# An antibody Fv against a haloacid dehalogenase-like hydrolase

The target was a haloacid dehalogenase-like hydrolase from Rubrobacteraceae.

Target sequence: MNVFFDIQGTLVCGGRARPHVREVFETLTREGHRVYLWSSGGRAYANSAAALLGVEDLVLECFSKSSYLPVSVDFVVDDYPDLVAMHGGHTVPFFDGDPEDDGLLAALDAVRKAAANGYSPDG

Starting Fv, numbered sequentially along each chain: VH: EVQLVQSGAEVKKPGESLKISCKGSGYISNNYFIGWVRQMPGKGLEWMGIINIYKGRTRYSPSFQGQVTISADKSITTAYLQWSSLKASDTAMYYCARGPFRNLFPYWGQGTLVTVSS VL: DIVMTQTPLSSPVTLGQPASISCRSSQSLLKRDGVTFLSWLQQRPGQPPRLLIYDASNRASGVPDRFSGSGAGTDFTLKISRVEAEDVGVYYCMQNHILSATFGGGTKVEIK

The predicted pose of the binder on its target:
């Protein structure tokens, strides 16, 4: 699946990375998924975030949320439930900088569950 | 260049069904939303609902939930607004609007005037 | 639902004078990341709506700089620094803070 991650509030809080970003992206890649970032702040912000997170080697491309996309949006990981509702995916709690946060591990489990049950636009 | 072309004006009687269309053209994306907006004669704008064309996922305004059906045919990039039984109070202009980010709509259709009278 | 309340309902303005339109939401539109999902639309007589302002203060492409948006939280303002004849129409605020978007009731701007 093409898995799209939001950045602010999902992967970072200010300059602080959410726990397990690289571990989750490595696992998704190893399991045959494609990882993308996207942001309302634009492509350049998303590219800077990939560098900050140390995951540039695992992210296939960064996009602006306001642009039209050349790839399908199969699964969204985002802290905004409404965006997830309209695309399909998993809503994570807003990341507030807690070093004990495990929200991305739950997102990984949700991707695995979706893949095991067969991908569906509604599901 | 993105364009939204709506189906033509409709004159109907109460109790008749109706399906109007909004066809998009230009650059096509897998991030593609169509919203529907009602404007009754001399009144303001009312958000009716939104659809992700390619996912078929919808959200309705509480005021329109169960009153209309929003659907899409992604093969022709077209969204639909449908009534099973029109009322005189459905007389209005109906706009579709398009954008890549949920309810952010830089692009608007020309409108479809629906007149329902006995 | 988030209720959007606009004032005034009508704003007759002398050509070349400023106009100011207020919009109030029933709950805060501020996301924790600092983004405020508030739009302003213009509808000229006989035309579809047109996006003027998004995210409370950003002008859409092709919108003259005499239009400005401001505000945060629950209180928002659209200003036209010098009203021109082409600015006649109805102005709406719209929140997209949640997926169930809502419009304000509209403010009619007309030349006096």
């Amino acid at each position: 699946m093409n898995v799209f991650f939001d950045i602010q509030g999902t992967l970072v809080c200010g300059g602080r990375a959410r726990p397990h970003v690289r571990e989750v992206f490595e696992t998704l890649t190893r399991e045959g998924h494609r990882v993308y970032l996207w942001s309302s702040g634009g492509r350049a912000y998303a590219n800077s975030a990939a560098a900050l997170l140390g995951v540039e080697d695992l992210v296939l491309e960064c996009f602006s949320k306001s642009s039209y996309l050349p790839v399908s949006v199969d699964f969204v990981v985002d802290d905004y439930p409404d965006l997830v509702a309209m695309h399909g995916g998993h809503t994570v709690p807003f990341f507030d900088g807690d070093p004990e946060d495990d929200g991305l591990l739950a997102a990984l489990d949700a991707v695995r569950k979706a893949a095991a049950n067969g991908y569906s636009p509604d599901g | 260049e993105v364009q939204l072309v709506q189906s033509g004006a409709e004159v109907k009687k109460p109790g008749e069904s109706l399906k109007i269309s909004c066809k998009g053209s230009g650059y096509i994306s897998n991030n593609y939303f169509i919203g529907w907006v009602r404007q009754m004669p001399g009144k303001g704008l009312e958000w009716m609902g939104i659809i992700n064309i390619y996912k078929g996922r919808t959200r309705y305004s509480p005021s329109f939930q169960g009153q209309v059906t929003i659907s899409a045919d992604k093969s022709i990039t077209t969204a639909y607004l449908q009534w099973s039984s029109l009322k005189a109070s459905d007389t209005a202009m109906y706009y579709c609007a398009r954008g890549p980010f949920r309810n952010l709509f830089p692009y608007w259709g020309q409108g479809t005037l629906v007149t329902v009278s006995s | 639902d988030i209720v959007m309340t606009q004032t005034p309902l009508s704003s007759p303005v002398t050509l070349g004078q400023p106009a100011s339109i207020s919009c109030r939401s029933s709950q805060s539109l501020l996301k924790r990341d600092g983004v405020t999902f508030l739009s302003w639309l213009q509808q000229r007589p006989g035309q579809p709506p047109r996006l003027l302002i998004y995210d409370a203060s950003n002008r859409a492409s092709g919108v003259p700089d005499r239009f400005s948006g401001s505000g945060a939280g629950t209180d928002f303002t659209l200003k036209i620094s010098r009203v021109e004849a082409e600015d006649v129409g109805v102005y709406y605020c719209m929140q997209n803070h949640i997926l169930s978007a809502t419009f304000g009731g509209g403010t009619k701007v007309e030349i006096k």

All structures and binding effects described here were computed, not measured.

## CDR-H2 and the target's M86 helix

The first mutant carried H:I50->S (H: and L: mark the binder's heavy and light chains; target residues have no prefix). The original isoleucine rested against M86. With serine, predicted binding dropped. The mutant could not be placed reliably on the target, but a small polar group would plausibly cover methionine less well.

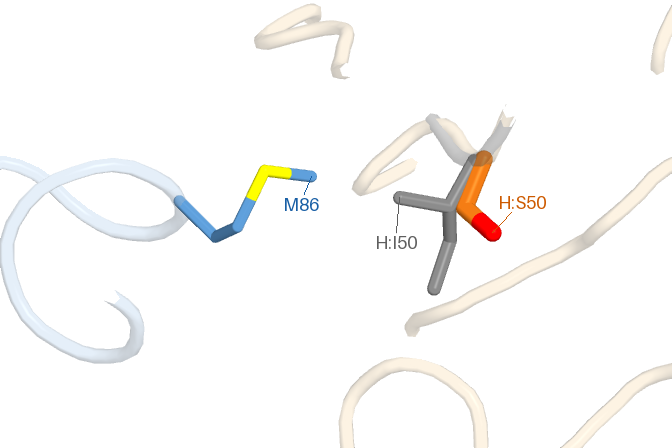
H:I50->S overlaid on the earlier pose beside M86, with the old side chain gray, the new one orange and the target blue. These views use one predicted model apiece and draw its polar contacts as dashes; the text counts only contacts that most of the models share.

H:R57->W replaced an arginine that hydrogen-bonded to the A85 backbone and lay against M86 and H87. This mutant was predicted to associate less readily than the current lead, still the starting Fv. Its pose was uncertain, though a rigid indole may have been unable to reproduce the arginine's backbone bond.

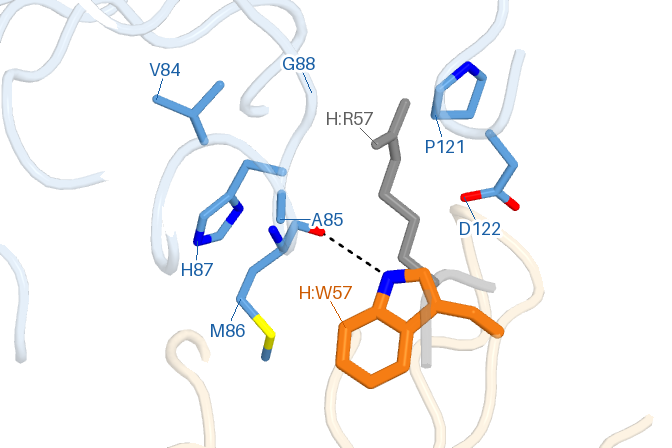
H:R57->W beside target residues V84 to G88, P121 and D122.

H:N52->V removed an amide that hydrogen-bonded to the M86 backbone. Relative to the current lead, the mutant was expected to bind worse. No dependable pose emerged, but valine's side chain cannot form hydrogen bonds, a likely source of the penalty.

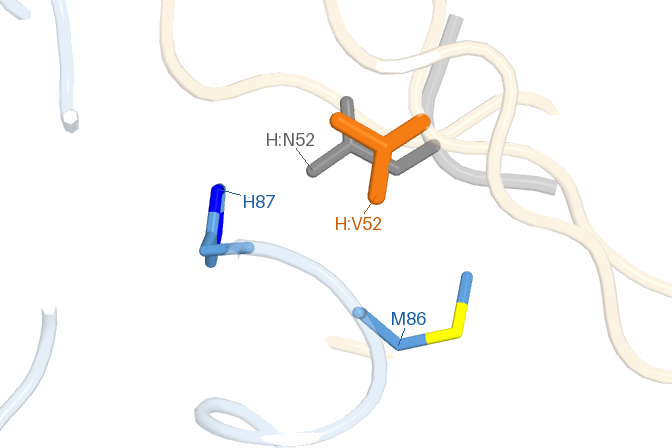
H:N52->V with target residues M86 and H87.

## The CDR3 loops and the surface around M86

H:R102->T shortened a CDR-H3 residue that had no consistent contact with the target. The computed effect on binding was positive, and the mutant became the current lead. Threonine lay against M86, while H:N31 gained a hydrogen bond to the S67 backbone and H:R98 lost its packing against Y68. A compact residue probably fitted where the long, charged one could not settle.

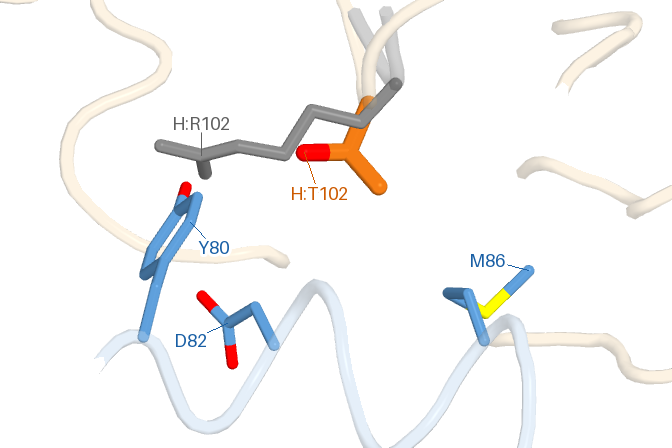
H:R102->T with target residues Y80, D82 and M86.

In CDR-L3, L:L99->H replaced a leucine that touched D82 and M86 and hydrogen-bonded to D82 through its own backbone. Modelled binding fell. Histidine still touched and hydrogen-bonded to D82 but no longer met M86, and several heavy-chain contacts shifted. The polar ring seemed a poor exchange for leucine's nonpolar surface.

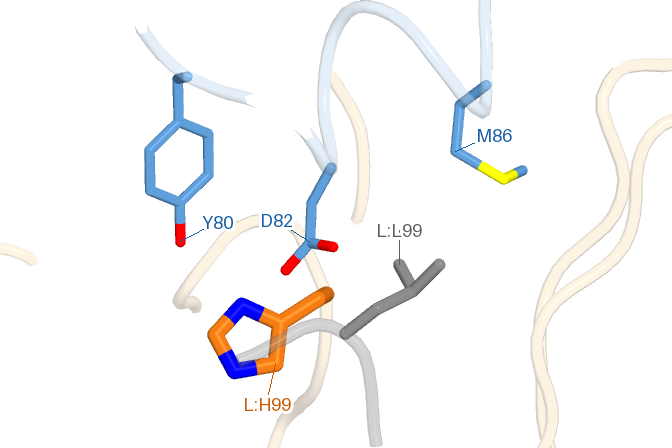
L:L99->H with target residues Y80, D82 and M86.

H:P106->E exchanged a CDR-H3 proline that had no regular partner on the target. The mutant was predicted to associate more readily than the current lead, and the substitution was kept alongside H:R102->T. Glutamate hydrogen-bonded to Y68. Elsewhere, H:N31 traded its S67 backbone bond for one to V71 and H:F101 reached W38, although H:Y27 left Y68. The new bond to the tyrosine probably helped, and removing proline may also have let the loop adjust.

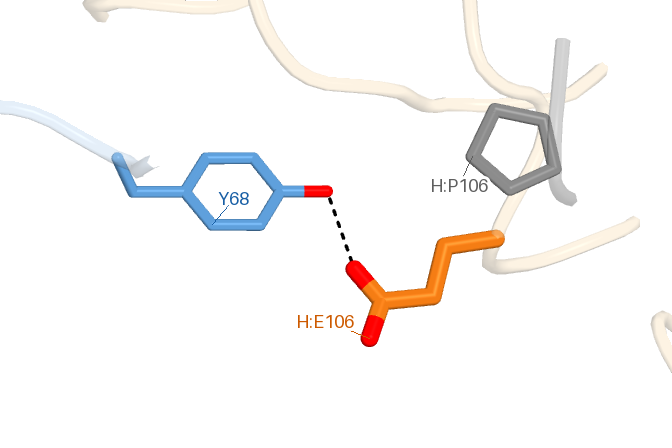
H:P106->E with target residue Y68.

H:I50->V trimmed one carbon from the CDR-H2 isoleucine resting on M86. Compared with the current lead, this mutant was expected to bind worse. Valine only grazed M86, and H:N31 lost its bonds to the L69 and V71 backbone. Together with the serine result, this suggested that the position needed isoleucine's reach as well as its nonpolar character.

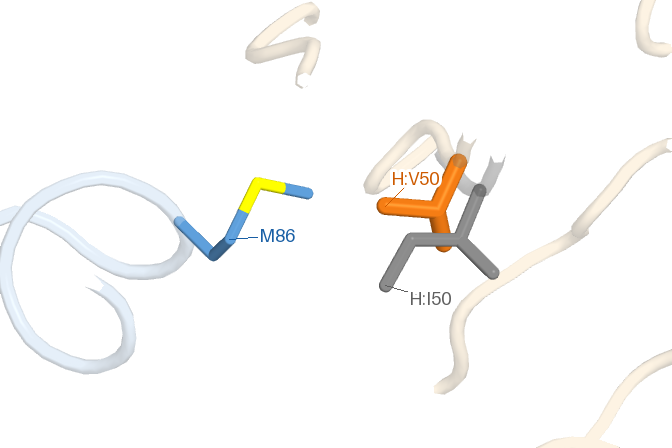
H:I50->V with target residue M86.

## The CDR1 loops and the target loops around S40 and L69

L:D33->M replaced an aspartate that, in the current lead, hydrogen-bonded to S39, S40 and the backbone of S40 and G41, and also touched Y45. The predicted effect on binding was strongly negative. Methionine lay against Q8 and Y45 but made none of those bonds. Serine hydroxyls and backbone amides are good partners for a carboxylate, so losing that network was the likely cause.

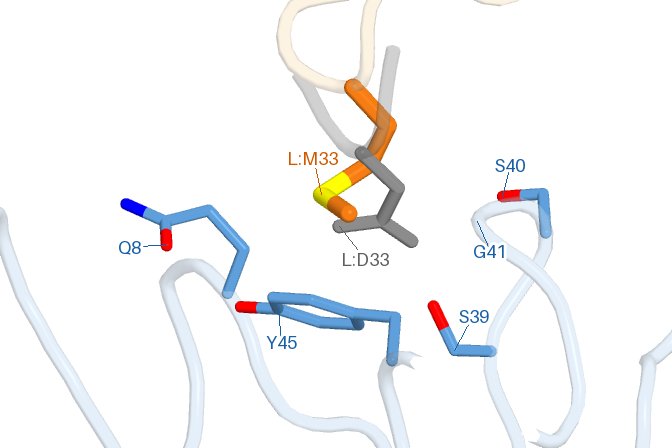
L:D33->M with target residues Q8, S39, S40, G41 and Y45.

L:K31->L altered a nearby lysine that only brushed S40. Computed binding dropped sharply. Leucine made the same marginal contact, so the local picture did not explain the result. Farther away, H:N31 lost its V71 bond and H:F101 left W38, hinting at a wider adjustment of the interface.

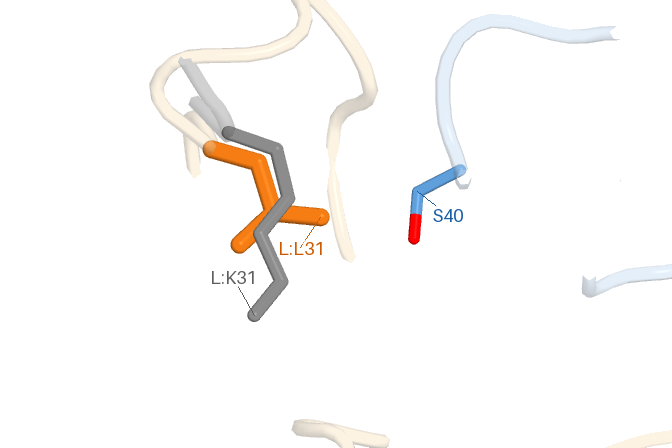
L:K31->L with target residue S40.

L:D33->E lengthened the aspartate bonded to the S39 to G41 segment while retaining its charge. This mutant was predicted to associate more readily than the current lead and took its place. Glutamate lay against Q8, S40 and G41, but the aspartate's hydrogen bonds were not seen, and its charge approached the similarly negative D6. These contacts did not readily explain the gain. Given the methionine result, a carboxylate may still have suited this polar loop, with the extra length adding contact to Q8.

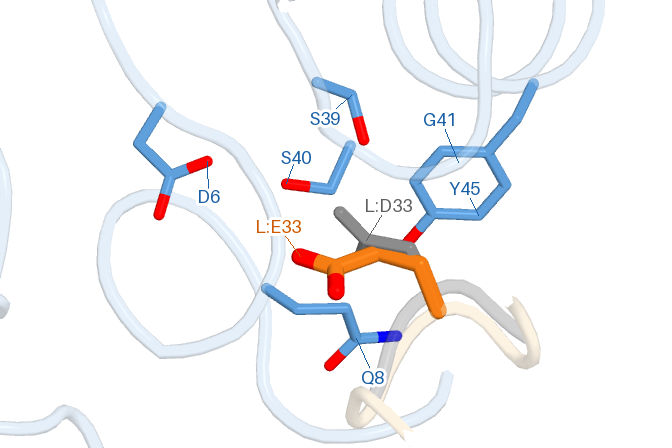
L:D33->E with target residues D6, Q8, S39 to G41 and Y45.

In CDR-H1, H:N31->W replaced an asparagine hydrogen-bonded to the backbone of L69 and V71. Relative to the current lead, the mutant was expected to bind far worse. Tryptophan found no lasting contact, and although H:N30 picked up a bond to L69, H:I50 left M86 and H:N52 lost a bond to H87. The bulky ring probably both removed a backbone anchor and disturbed CDR-H2.

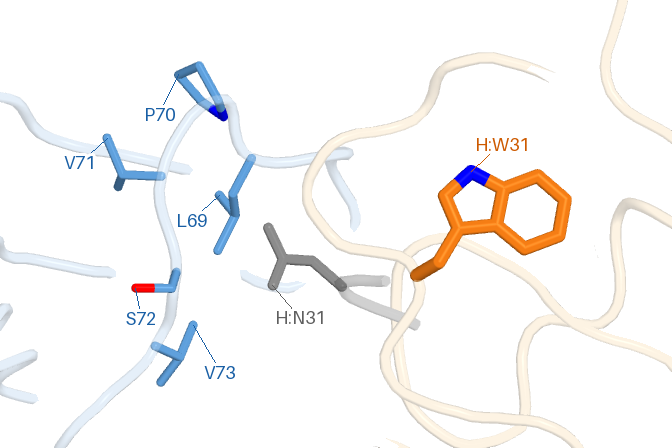
H:N31->W beside target residues L69 to V73.

L:K31->Y put an aromatic ring in place of the lysine that skimmed S40. The modelled effect on binding was strongly negative. Tyrosine settled against S40 and Y80, yet the H:N31 bond to V71 and the H:I50 contact with M86 disappeared. Since leucine and tyrosine both removed a positive charge, lysine may have contributed electrostatically in a way that direct contacts did not reveal.

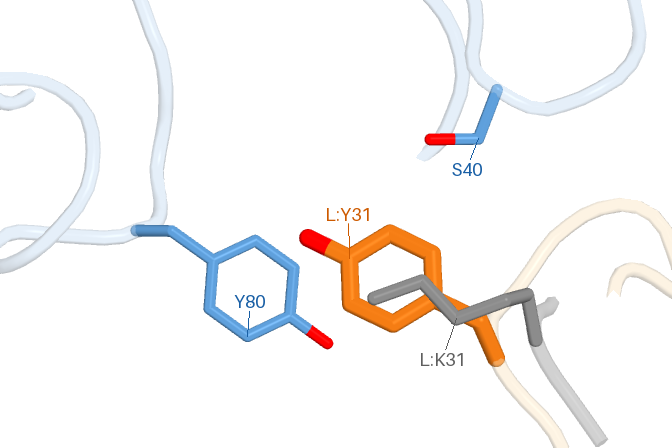
L:K31->Y with target residues S40 and Y80.

## CDR-H3 and CDR-H2 between K65 and H87

H:T102->L enlarged the threonine, which by then rested against K65 and S66. Predicted binding dropped. Leucine met L83 and M86 instead, while H:I50 lost M86 and H:N52 lost its bond to H87. The larger nonpolar side chain may have competed for a helix surface that CDR-H2 already covered.

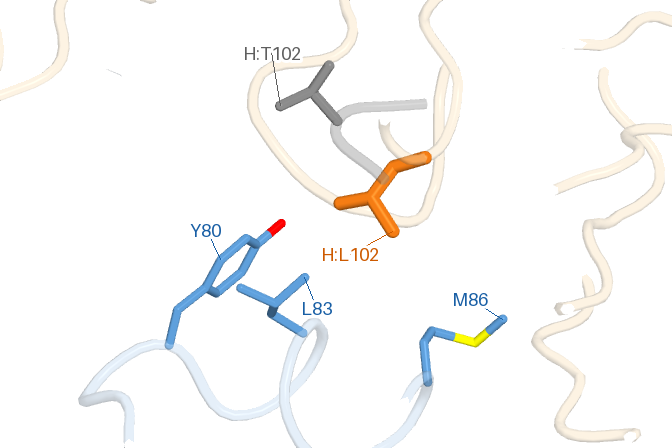
H:T102->L near target residues Y80, L83 and M86, with the earlier binder overlaid on the new pose.

H:K55->N replaced a lysine that lay against D74 and H87 and hydrogen-bonded to their backbones. The mutant was predicted to associate about as readily as the current lead, which was retained. Asparagine bonded to the backbone of M86 and H87 and touched P121. One set of backbone bonds apparently stood in for another, suggesting that the charge was dispensable.

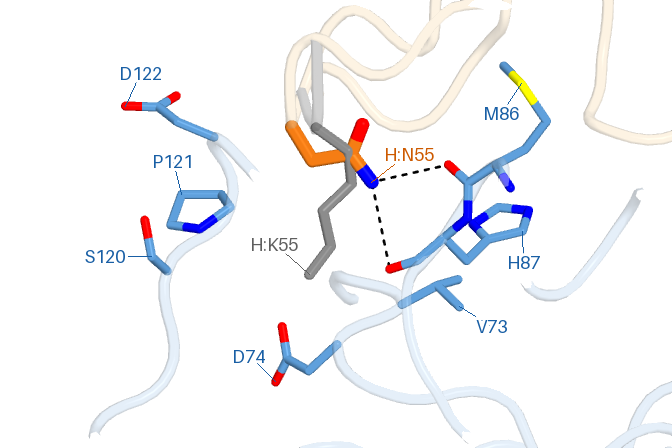
H:K55->N with target residues including D74, M86, H87 and P121.

H:T102->R restored the original arginine in place of the threonine touching K65 and S66. Against the current lead, this mutant was expected to bind far worse. Arginine scarcely reached Y80, H:N31 lost its bonds to L69 and V71, and H:I50 left M86. As with leucine, a residue larger than threonine seemed to unsettle the surrounding contacts.

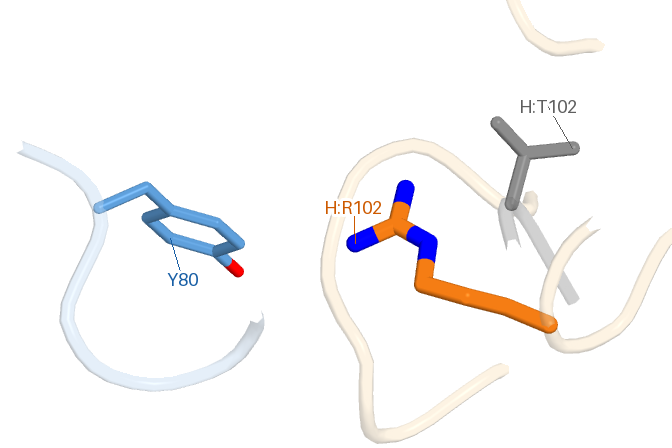
H:T102->R near target residue Y80, with the earlier binder overlaid on the new pose.

## The interface as a whole

The best design combined H:R102->T, H:P106->E and L:D33->E. It was predicted to bind far better than the starting Fv, with a confidently modelled interface.

Final sequence: VH: EVQLVQSGAEVKKPGESLKISCKGSGYISNNYFIGWVRQMPGKGLEWMGIINIYKGRTRYSPSFQGQVTISADKSITTAYLQWSSLKASDTAMYYCARGPFTNLFEYWGQGTLVTVSS VL: DIVMTQTPLSSPVTLGQPASISCRSSQSLLKREGVTFLSWLQQRPGQPPRLLIYDASNRASGVPDRFSGSGAGTDFTLKISRVEAEDVGVYYCMQNHILSATFGGGTKVEIK

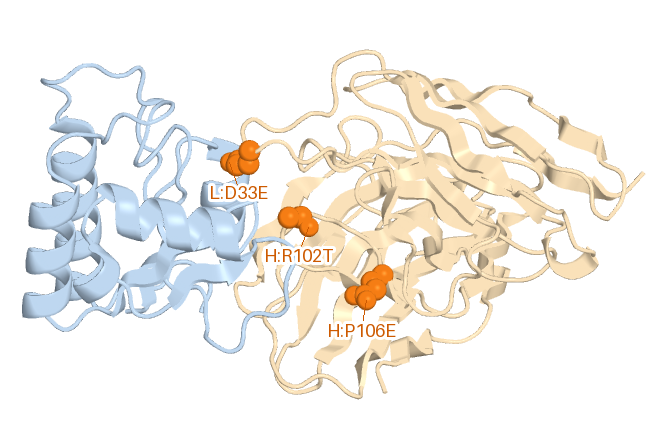
The final complex, with the target pale blue, the binder pale orange and the side chains changed from the start shown as orange spheres.

The predictions favored a binder that covered M86 with nonpolar side chains and met the exposed target backbone with polar ones. H:F33 and the full length of H:I50 supplied the cover. Small amides suited H:N31, facing L69 and V71, and H:N52, facing M86 and H87. Arginine was preferred to tryptophan at H:57, whereas H:55 accepted lysine or asparagine. In CDR-H3, the models favored compact threonine at H:102 and glutamate at H:106, although the latter's bond to Y68 did not persist in the final structure.

On the light chain, the predictions favored an acid at L:33, preferably glutamate, leucine at L:99 against Y80, D82 and L83, and lysine at L:31 despite its scant contact. They argued against shortening H:I50, enlarging H:T102, neutralizing L:31 or L:33, and exchanging side chains that bonded to the target's backbone for hydrophobic ones.